The target is an SCP-2 sterol transfer family protein from Actinocorallia, possibly a single domain of it: MDDAPAESPFSQRVISLTRSWPHLRVERADCGVGVALTVDGGQVAHLHDDDAELLVGRASVDRIRPALECAGRIIPDGPAIRVRLEGESDVKLLLTLLSVAIKARRTEEGNGPWCRVARHRLAVP

The starting binder is a nanobody: QVQLQESGGGLVQAGGSLRLSCAASGSIRSDDIAGWYRQAPGKQREFVAISLFLWDFYAGSVKGRFTISRDNAKNTVYLQMNSLEPEDTAVYYCNVDVDGRQYWGQGTQVTVSA

Predicted complex (target, then binder):
């Protein structure tokens, strides 16, 4: 394996901390940029350097919406949620939202492009 | 089914502290949502705090004064309330969400006197 992955230190920390999570795999992001975390064959998170994008699921978001709005650390972006990784607290927040996304994956699935990179490619004529 | 029982409410003077407990009849995992809501007379129920995995979320009005915590071995969720103000007077409800199913306690009254 390569000794120097392309991801930022906090993205690498996320990957390291999730290595032992059951049924979670690390793959190349299907948008072509960065790394994905995959559950049961579906990519639920994309790590683009210091930006993480998660396909969390509408029902799960609705249950915790007031908390998410008060937190002020989460950026909605189309069918996904973005978390900027600038410190250890952001890593903990991302891991928390990833646990939600993993649980939601069994009942909801984002079809079509959902990360910013993939959506940008489709928007360019 | 999960049954929830709150305790620890009561009357306290402004500036005082209370610790609420919520005992659950079944297991609550760290990735289940557990939290506290409150409802004052004539108002809608409002979010106070939730504990989820590695992150605790708080309403702005209580941040820095209230602390949510869990003891998963005892299936119990706590709310430590410090620097209480009369505006904190409400019935406090425990809530857990296990795999999309929500469970609520009966509530415990907290009254903060001036």
């Amino acid at each position: 394996m390569d000794d120097a992955p392309a991801e930022s230190p906090f993205s690498q920390r996320v990957i390291s901390l999730t290595r032992s999570w059951p049924h979670l795999r690390v793959e190349r992001a299907d948008c072509g940029v960065g790394v994905a975390l995959t559950v049961d064959g579906g990519q639920v998170a994309h790590l683009h350097d210091d930006d993480a994008e998660l396909l969390v699921g509408r029902a799960s978001v609705d249950r915790i919406r007031p908390a998410l709005e008060c937190a002020g650390r989460i950026i909605p972006d189309g069918p996904a949620i973005r978390v900027r990784l600038e410190g250890e607290s952001d890593v903990k927040l991302l891991l928390t939202l990833l646990s939600v996304a993993i649980k939601a994956r069994r009942t909801e699935e984002g079809n079509g492009p959902w990360c910013r990179v993939a959506r940008h490619r489709l928007a360019v004529p | 089914q999960v049954q929830l029982q709150e305790s620890g409410g009561g009357l306290v003077q402004a500036g005082g502290s209370l610790r609420l407990s919520c005992a659950a009849s079944g297991s609550i995992r760290s990735d289940d949502i557990a939290g506290w809501y409150r409802q004052a007379p004539g108002k809608q129920r409002e979010f106070v705090a939730i504990s989820l995995f590695l992150w605790d979320f708080y309403a702005g009005s209580v941040k820095g004064r209230f602390t949510i915590s869990r003891d998963n071995a005892k299936n119990t969720v706590y709310l430590q309330m410090n620097s209480l103000e009369p505006e904190d007077t409400a019935v406090y409800y425990c809530n857990v969400d296990v795999d999309g199913r929500q469970y609520w306690g009966q509530g415990t009254q907290v009254t903060v006197s001036a």

The site is mostly helical. On the target, Ile64, Pro66, Ala67, Cys70, Ala71, Leu93, Leu95, Thr96 and the loop residue Trp21 form a largely nonpolar surface, accompanied by positively charged Arg63, Lys92 and Lys103. The nanobody meets it with hydrophobic CDR2 side chains and with aspartates from CDR1 and CDR3.

All structures here, and all verdicts on whether a substitution helps binding, are computed rather than measured. Numbering runs sequentially along each chain, not by an antibody scheme. Substitutions are always in the nanobody, and each mutant is built on and compared with the current lead, initially the starting design.

The first mutant combines isoleucine 50 to valine, phenylalanine 53 to leucine and aspartate 97 to alanine. Ile50 grazes target Ile64 and Ala67, Phe53 rests against target Trp21, Leu95, Thr96 and Ser99, and Asp97 forms a salt bridge with target Arg63. It ranks far lower, with no reliable binding pose. Losing a ring and a charge pair could both hurt, but their effects cannot be separated here.

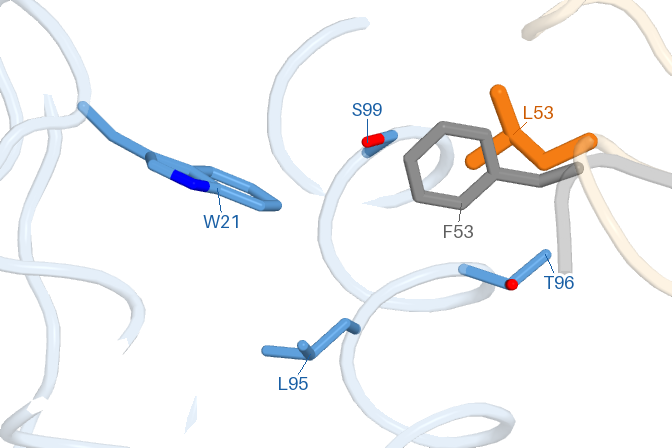
Phenylalanine 53 to leucine, with the old side chain gray, the new one orange, and target Trp21, Leu95, Thr96 and Ser99 blue. Only one of the repeated predictions is pictured each time, with dashes for its possible hydrogen bonds; the description keeps to bonds found in a majority of the models.

Next is leucine 52 to phenylalanine, at a CDR2 position lying against target Thr96 and Val100. The mutant ranks much lower and cannot be placed with confidence. A rigid ring may be too bulky this close to the helix.

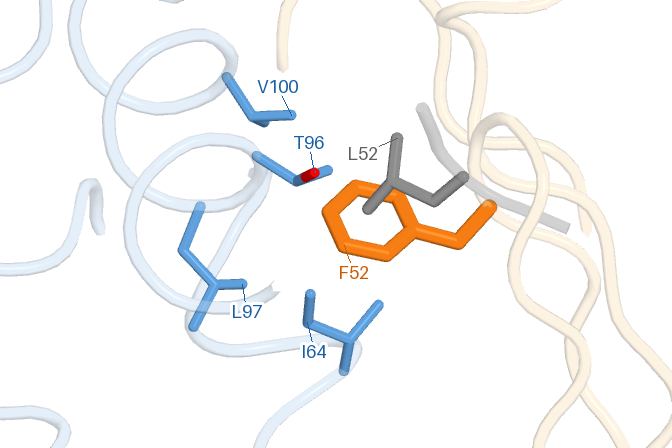
Leucine 52 to phenylalanine beside target Ile64, Thr96, Leu97 and Val100.

Phenylalanine 53 to leucine, taken alone, replaces the ring beside target Trp21 and Leu95. This ranks far lower, again without a dependable pose. Leucine is still hydrophobic, so its branched shape is the likelier problem.

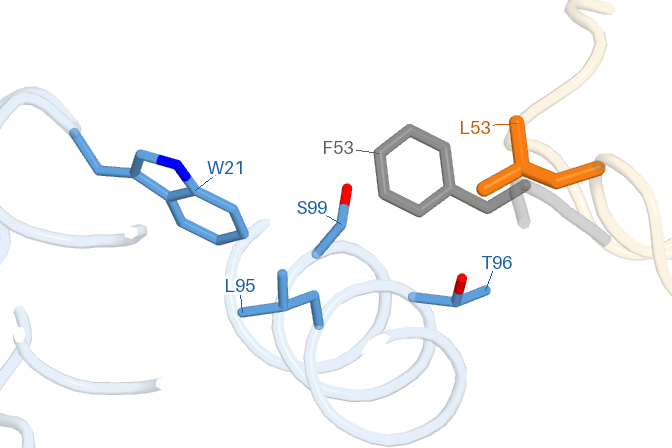
Phenylalanine 53 to leucine near target Trp21, Leu95, Thr96 and Ser99.

Tyrosine 58 to phenylalanine removes a hydroxyl from a CDR2 residue that only brushes target Cys70. The ranking is essentially unchanged, and the lead stays. Phe58 brushes the same cysteine, while nanobody Arg29 comes near the like-charged target Lys103. The hydroxyl seems to contribute little.

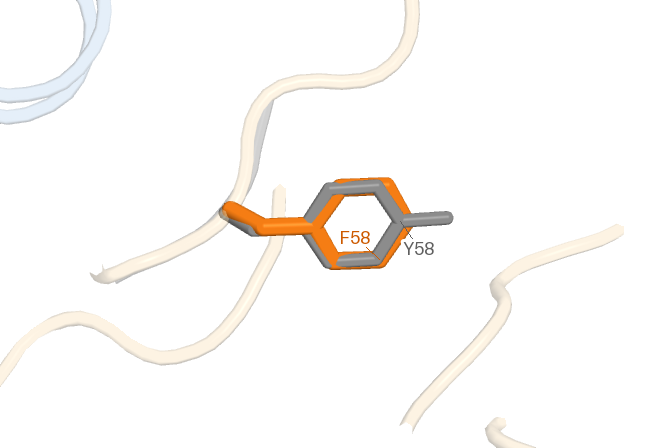
Tyrosine 58 to phenylalanine, with no target residue near enough to draw.

Phenylalanine 53 to proline, tryptophan 55 to leucine and glycine 100 to leucine come together. Phe53 covers the target's Trp21 patch, Trp55 lies across target Ser89, Lys92, Leu93 and Thr96, and Gly100 in CDR3 has no steady partner. The combination ranks far lower and gives no credible complex. Removing both rings may cost too much packing, though no one substitution can be blamed.

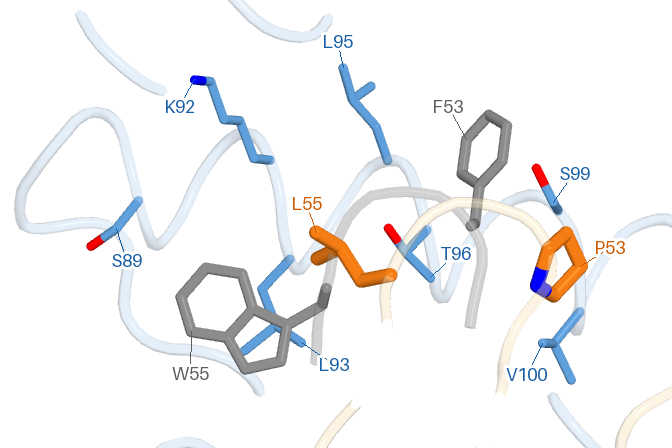
Tryptophan 55 to leucine and phenylalanine 53 to proline among target Ser89, Lys92, Leu93, Leu95, Thr96, Ser99 and Val100.

Aspartate 97 to glutamate lengthens the side chain that pairs with target Arg63. The result ranks much lower, its pose uncertain. Since the charge is preserved, the salt bridge probably depends on aspartate's shorter reach.

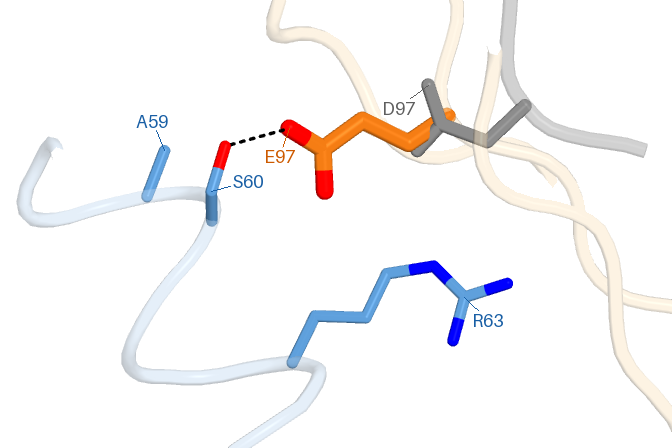
Aspartate 97 to glutamate beside target Ala59, Ser60 and Arg63.

Another mutant has aspartate 31 to serine, tyrosine 58 to leucine and aspartate 99 to tryptophan. Asp31 touches target Lys103 and makes a backbone hydrogen bond with it, Tyr58 skims target Cys70, and Asp99 pairs with target Arg106. It ranks far lower, and no convincing pose emerges. Removing acids that face a positive patch is a plausible cause, but is not tested separately.

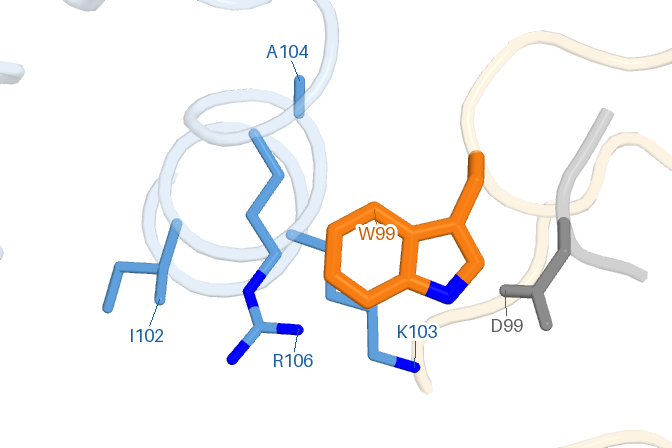
Aspartate 99 to tryptophan near target Ile102, Lys103, Ala104 and Arg106.

Phenylalanine 53 to tyrosine adds a hydroxyl to the ring that sits by target Trp21 and Leu95. The ranking drops steeply, with no trustworthy pose. The hydroxyl may lack room or a hydrogen-bonding partner.

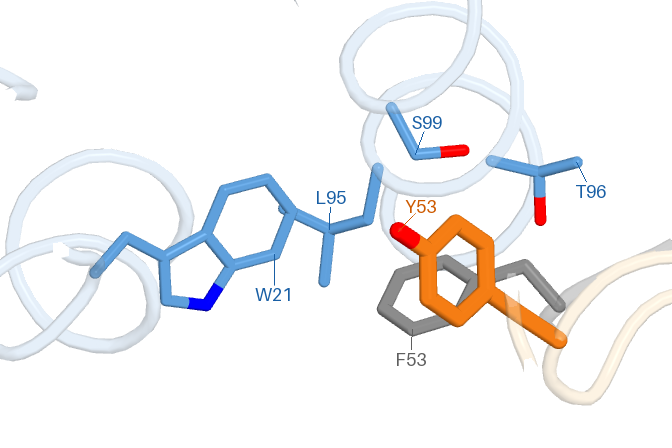
Phenylalanine 53 to tyrosine, overlaid on the earlier pose with target Trp21, Leu95, Thr96 and Ser99.

Isoleucine 33 to lysine changes a CDR1 residue in slight contact with target Ile64. This mutant ranks far lower and finds no clear placement. A positive charge near nonpolar Ile64 and positive Arg63 on the target is probably unwelcome.

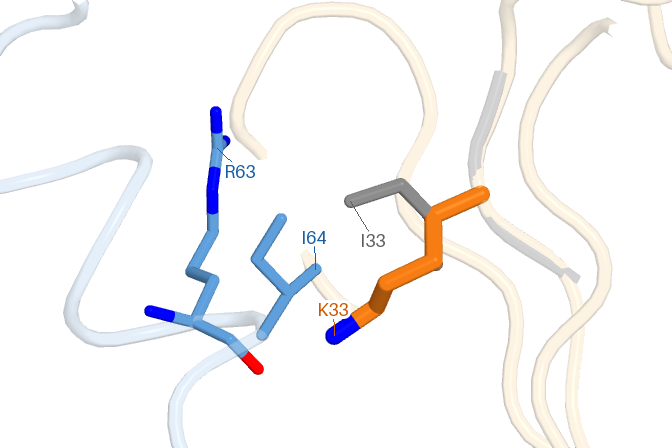
Isoleucine 33 to lysine, overlaid on the earlier pose with target Arg63 and Ile64.

Isoleucine 33 to aspartate is then combined with leucine 52 to serine and alanine 59 to isoleucine. Ile33 and Ala59 lightly touch target Ile64 and Cys70 respectively, while Leu52 meets target Thr96 and Val100. The set ranks much lower, without a reliable pose. Polar side chains may suit this greasy surface poorly, though Ile59 could also contribute.

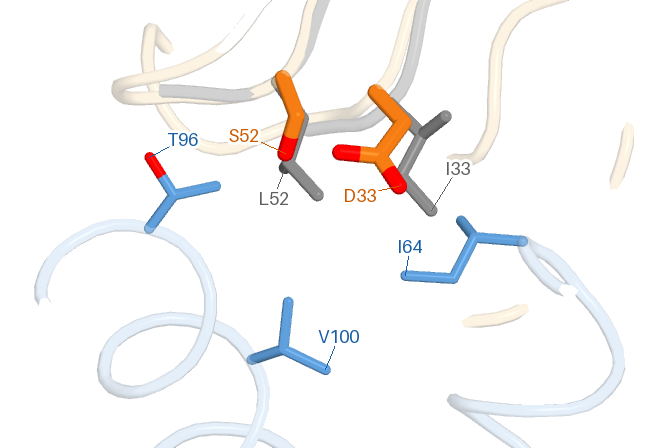
Leucine 52 to serine and isoleucine 33 to aspartate, overlaid on the earlier pose with target Ile64, Thr96 and Val100.

Leucine 52 to methionine puts a flexible chain at the contact with target Thr96 and Val100. It ranks far lower, and the pose is again unresolved. Taken with the phenylalanine result, this suggests that the position needs leucine's particular shape.

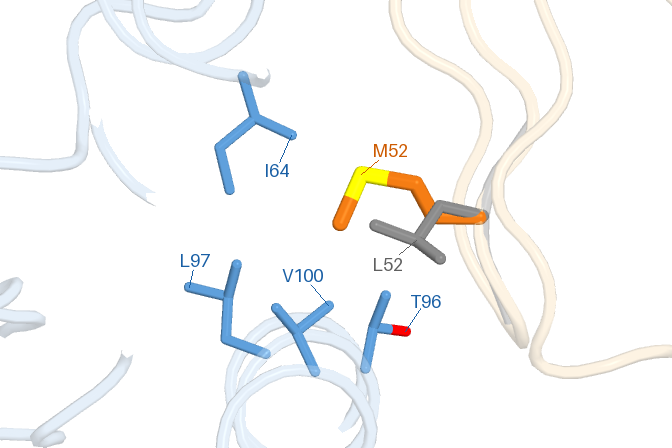
Leucine 52 to methionine beside target Ile64, Thr96, Leu97 and Val100.

Phenylalanine 53 to methionine makes a similar swap against target Trp21, Leu95, Thr96 and Ser99. It ranks about level with the current lead, which is retained. Met53 keeps only the Thr96 contact, and nanobody Leu54 and Phe57 lose some of theirs, but Trp55 and Asp97 gain hydrogen bonds to target Thr96 and Ser60. An unbranched chain may allow compensating adjustments that leucine does not.

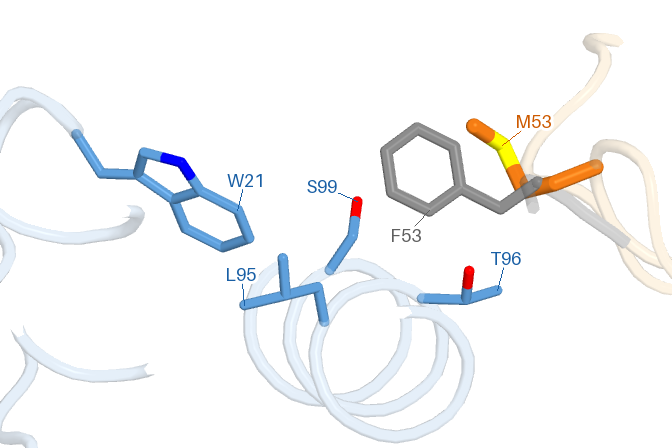
Phenylalanine 53 to methionine near target Trp21, Leu95, Thr96 and Ser99.

Phenylalanine 53 to proline and tryptophan 55 to leucine return, now with valine 98 to isoleucine. The rings cover the target's Trp21 patch and its helix around Leu93, while Val98 has no steady contact. This mutant ranks lower. In a shifted pose, Pro53 meets target Thr96 and Val100, Leu55 holds target Lys92 and Leu93, and Ile98 remains unengaged. Nanobody Asp31 also loses its hydrogen bond to target Lys103, so the new placement appears to be a poorer fit overall.

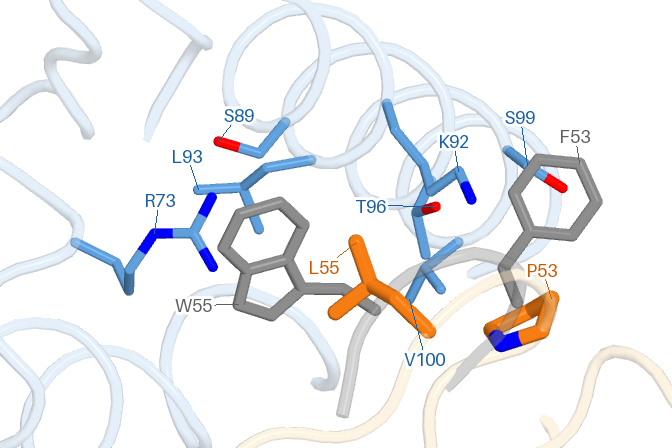
Tryptophan 55 to leucine and phenylalanine 53 to proline among target Arg73, Ser89, Lys92, Leu93, Thr96, Ser99 and Val100.

Tyrosine 58 to aspartate puts a small acid in place of the ring skimming target Cys70. It ranks higher and becomes the current lead. Asp58 has no steady target contact, but nanobody Trp55 moves from target Ser89 and Lys92 toward Ala67 and Leu68, and Phe57 gains target Cys70. The benefit looks indirect, perhaps because CDR2 settles differently without the ring.

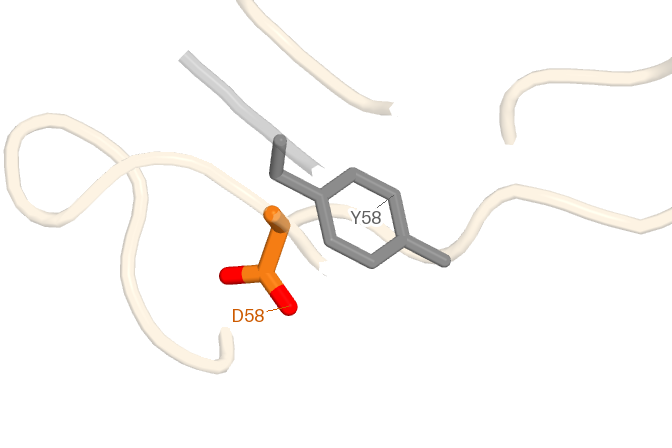
Tyrosine 58 to aspartate, with no target residue within drawing range.

On that background come tryptophan 55 to methionine, aspartate 58 to serine and glycine 100 to leucine. Trp55 now contacts target Ala67, Leu68, Leu93 and Thr96, Asp58 has no partner, and Gly100 just reaches target Arg63. The mutant ranks higher, and all three substitutions are carried forward. Met55 lies against target Lys92 and Leu93, Ser58 brushes Cys70, and Leu100 gains Ala104 and Thr107. Nanobody Ile33 and Tyr37 also engage target Arg63, although Asp31 loses a salt bridge to Lys103. The added CDR3 packing may help, but its share of the gain is unknown.

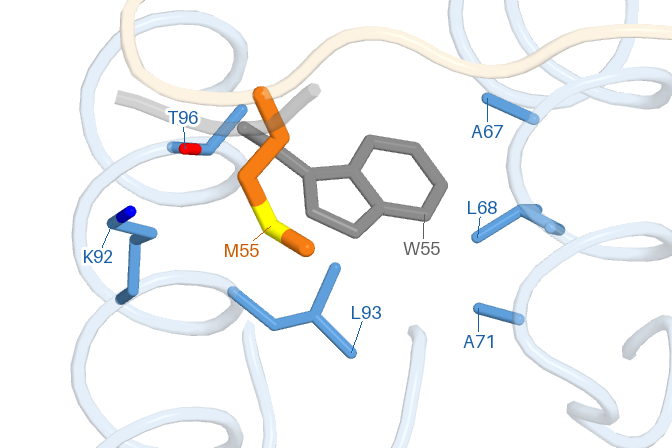
Tryptophan 55 to methionine among target Ala67, Leu68, Ala71, Lys92, Leu93 and Thr96.

Phenylalanine 53 to isoleucine replaces a ring that, in this lead, touches target Trp21, Thr96 and Ser99. It ranks far lower. Ile53 misses Trp21 and hardly reaches the other two, and nanobody Leu52 loses target Ile64. As with leucine, a branched chain seems to fit badly.

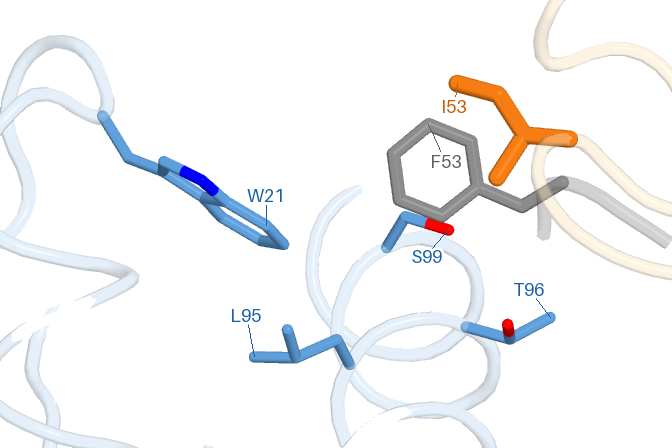
Phenylalanine 53 to isoleucine near target Trp21, Leu95, Thr96 and Ser99.

Phenylalanine 57 to proline accompanies asparagine 95 to glycine and aspartate 99 to serine. Phe57 covers target Ala67, Cys70 and Ala71, Asn95 hydrogen-bonds to target Arg63, and Asp99 grazes target Lys103. The mutant ranks much lower, with no dependable pose. Lost packing, a lost hydrogen bond and altered backbone flexibility are all possible causes.

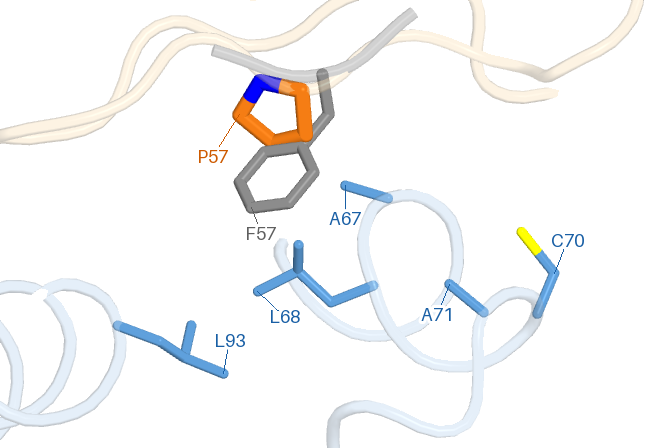
Phenylalanine 57 to proline beside target Ala67, Leu68, Cys70, Ala71 and Leu93.

Leucine 54 to glutamine, phenylalanine 57 to tyrosine and leucine 100 to glutamine each add polarity. Leu54 rests on target Lys92 and Leu95, Phe57 on the target's Ala67 patch, and Leu100 on target Ala104 and Thr107. Together they rank far lower and yield no convincing complex. Burying polar groups at these contacts is probably costly, though which matters most is unclear.

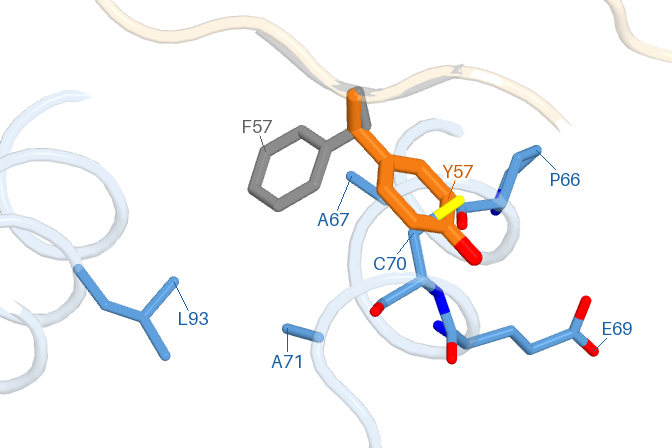
Phenylalanine 57 to tyrosine, overlaid on the earlier pose with target Pro66, Ala67, Glu69, Cys70, Ala71 and Leu93.

The best design overall carries tryptophan 55 to methionine, tyrosine 58 to serine and glycine 100 to leucine. It ranks far higher than the start, with moderate confidence in its predicted interface: QVQLQESGGGLVQAGGSLRLSCAASGSIRSDDIAGWYRQAPGKQREFVAISLFLMDFSAGSVKGRFTISRDNAKNTVYLQMNSLEPEDTAVYYCNVDVDLRQYWGQGTQVTVSA

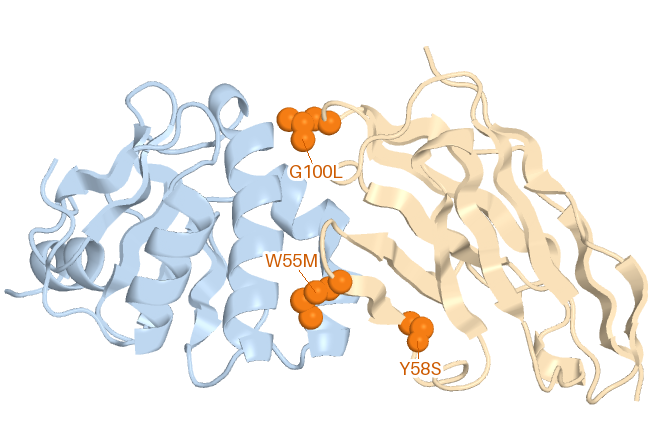
The whole final complex, with the target pale blue, the nanobody pale orange, and side chains that differ from the start as orange spheres.

For this target, the predictions favor a closely fitted hydrophobic CDR2. That means leucine at 52 against target Ile64, Ala67 and Thr96, and phenylalanine at 53 by target Trp21, with methionine a tolerated alternative at 53. Leu54, Met55, Phe57 and the CDR3 residue Leu100 extend the nonpolar contact, although they are only tested in combinations. Position 58 appears to do best with a small polar residue.

The modelled polar interface centers on target Arg63, held by nanobody Asp97, Asn95 and Tyr37, and on target Lys103, met by Asp31 and Asp32. The predictions argue against lysine at 33, phenylalanine or methionine at 52, leucine, isoleucine or tyrosine at 53, and glutamate at 97. At these positions, keeping the charge or the hydrophobicity is not enough, because length and shape appear to matter too.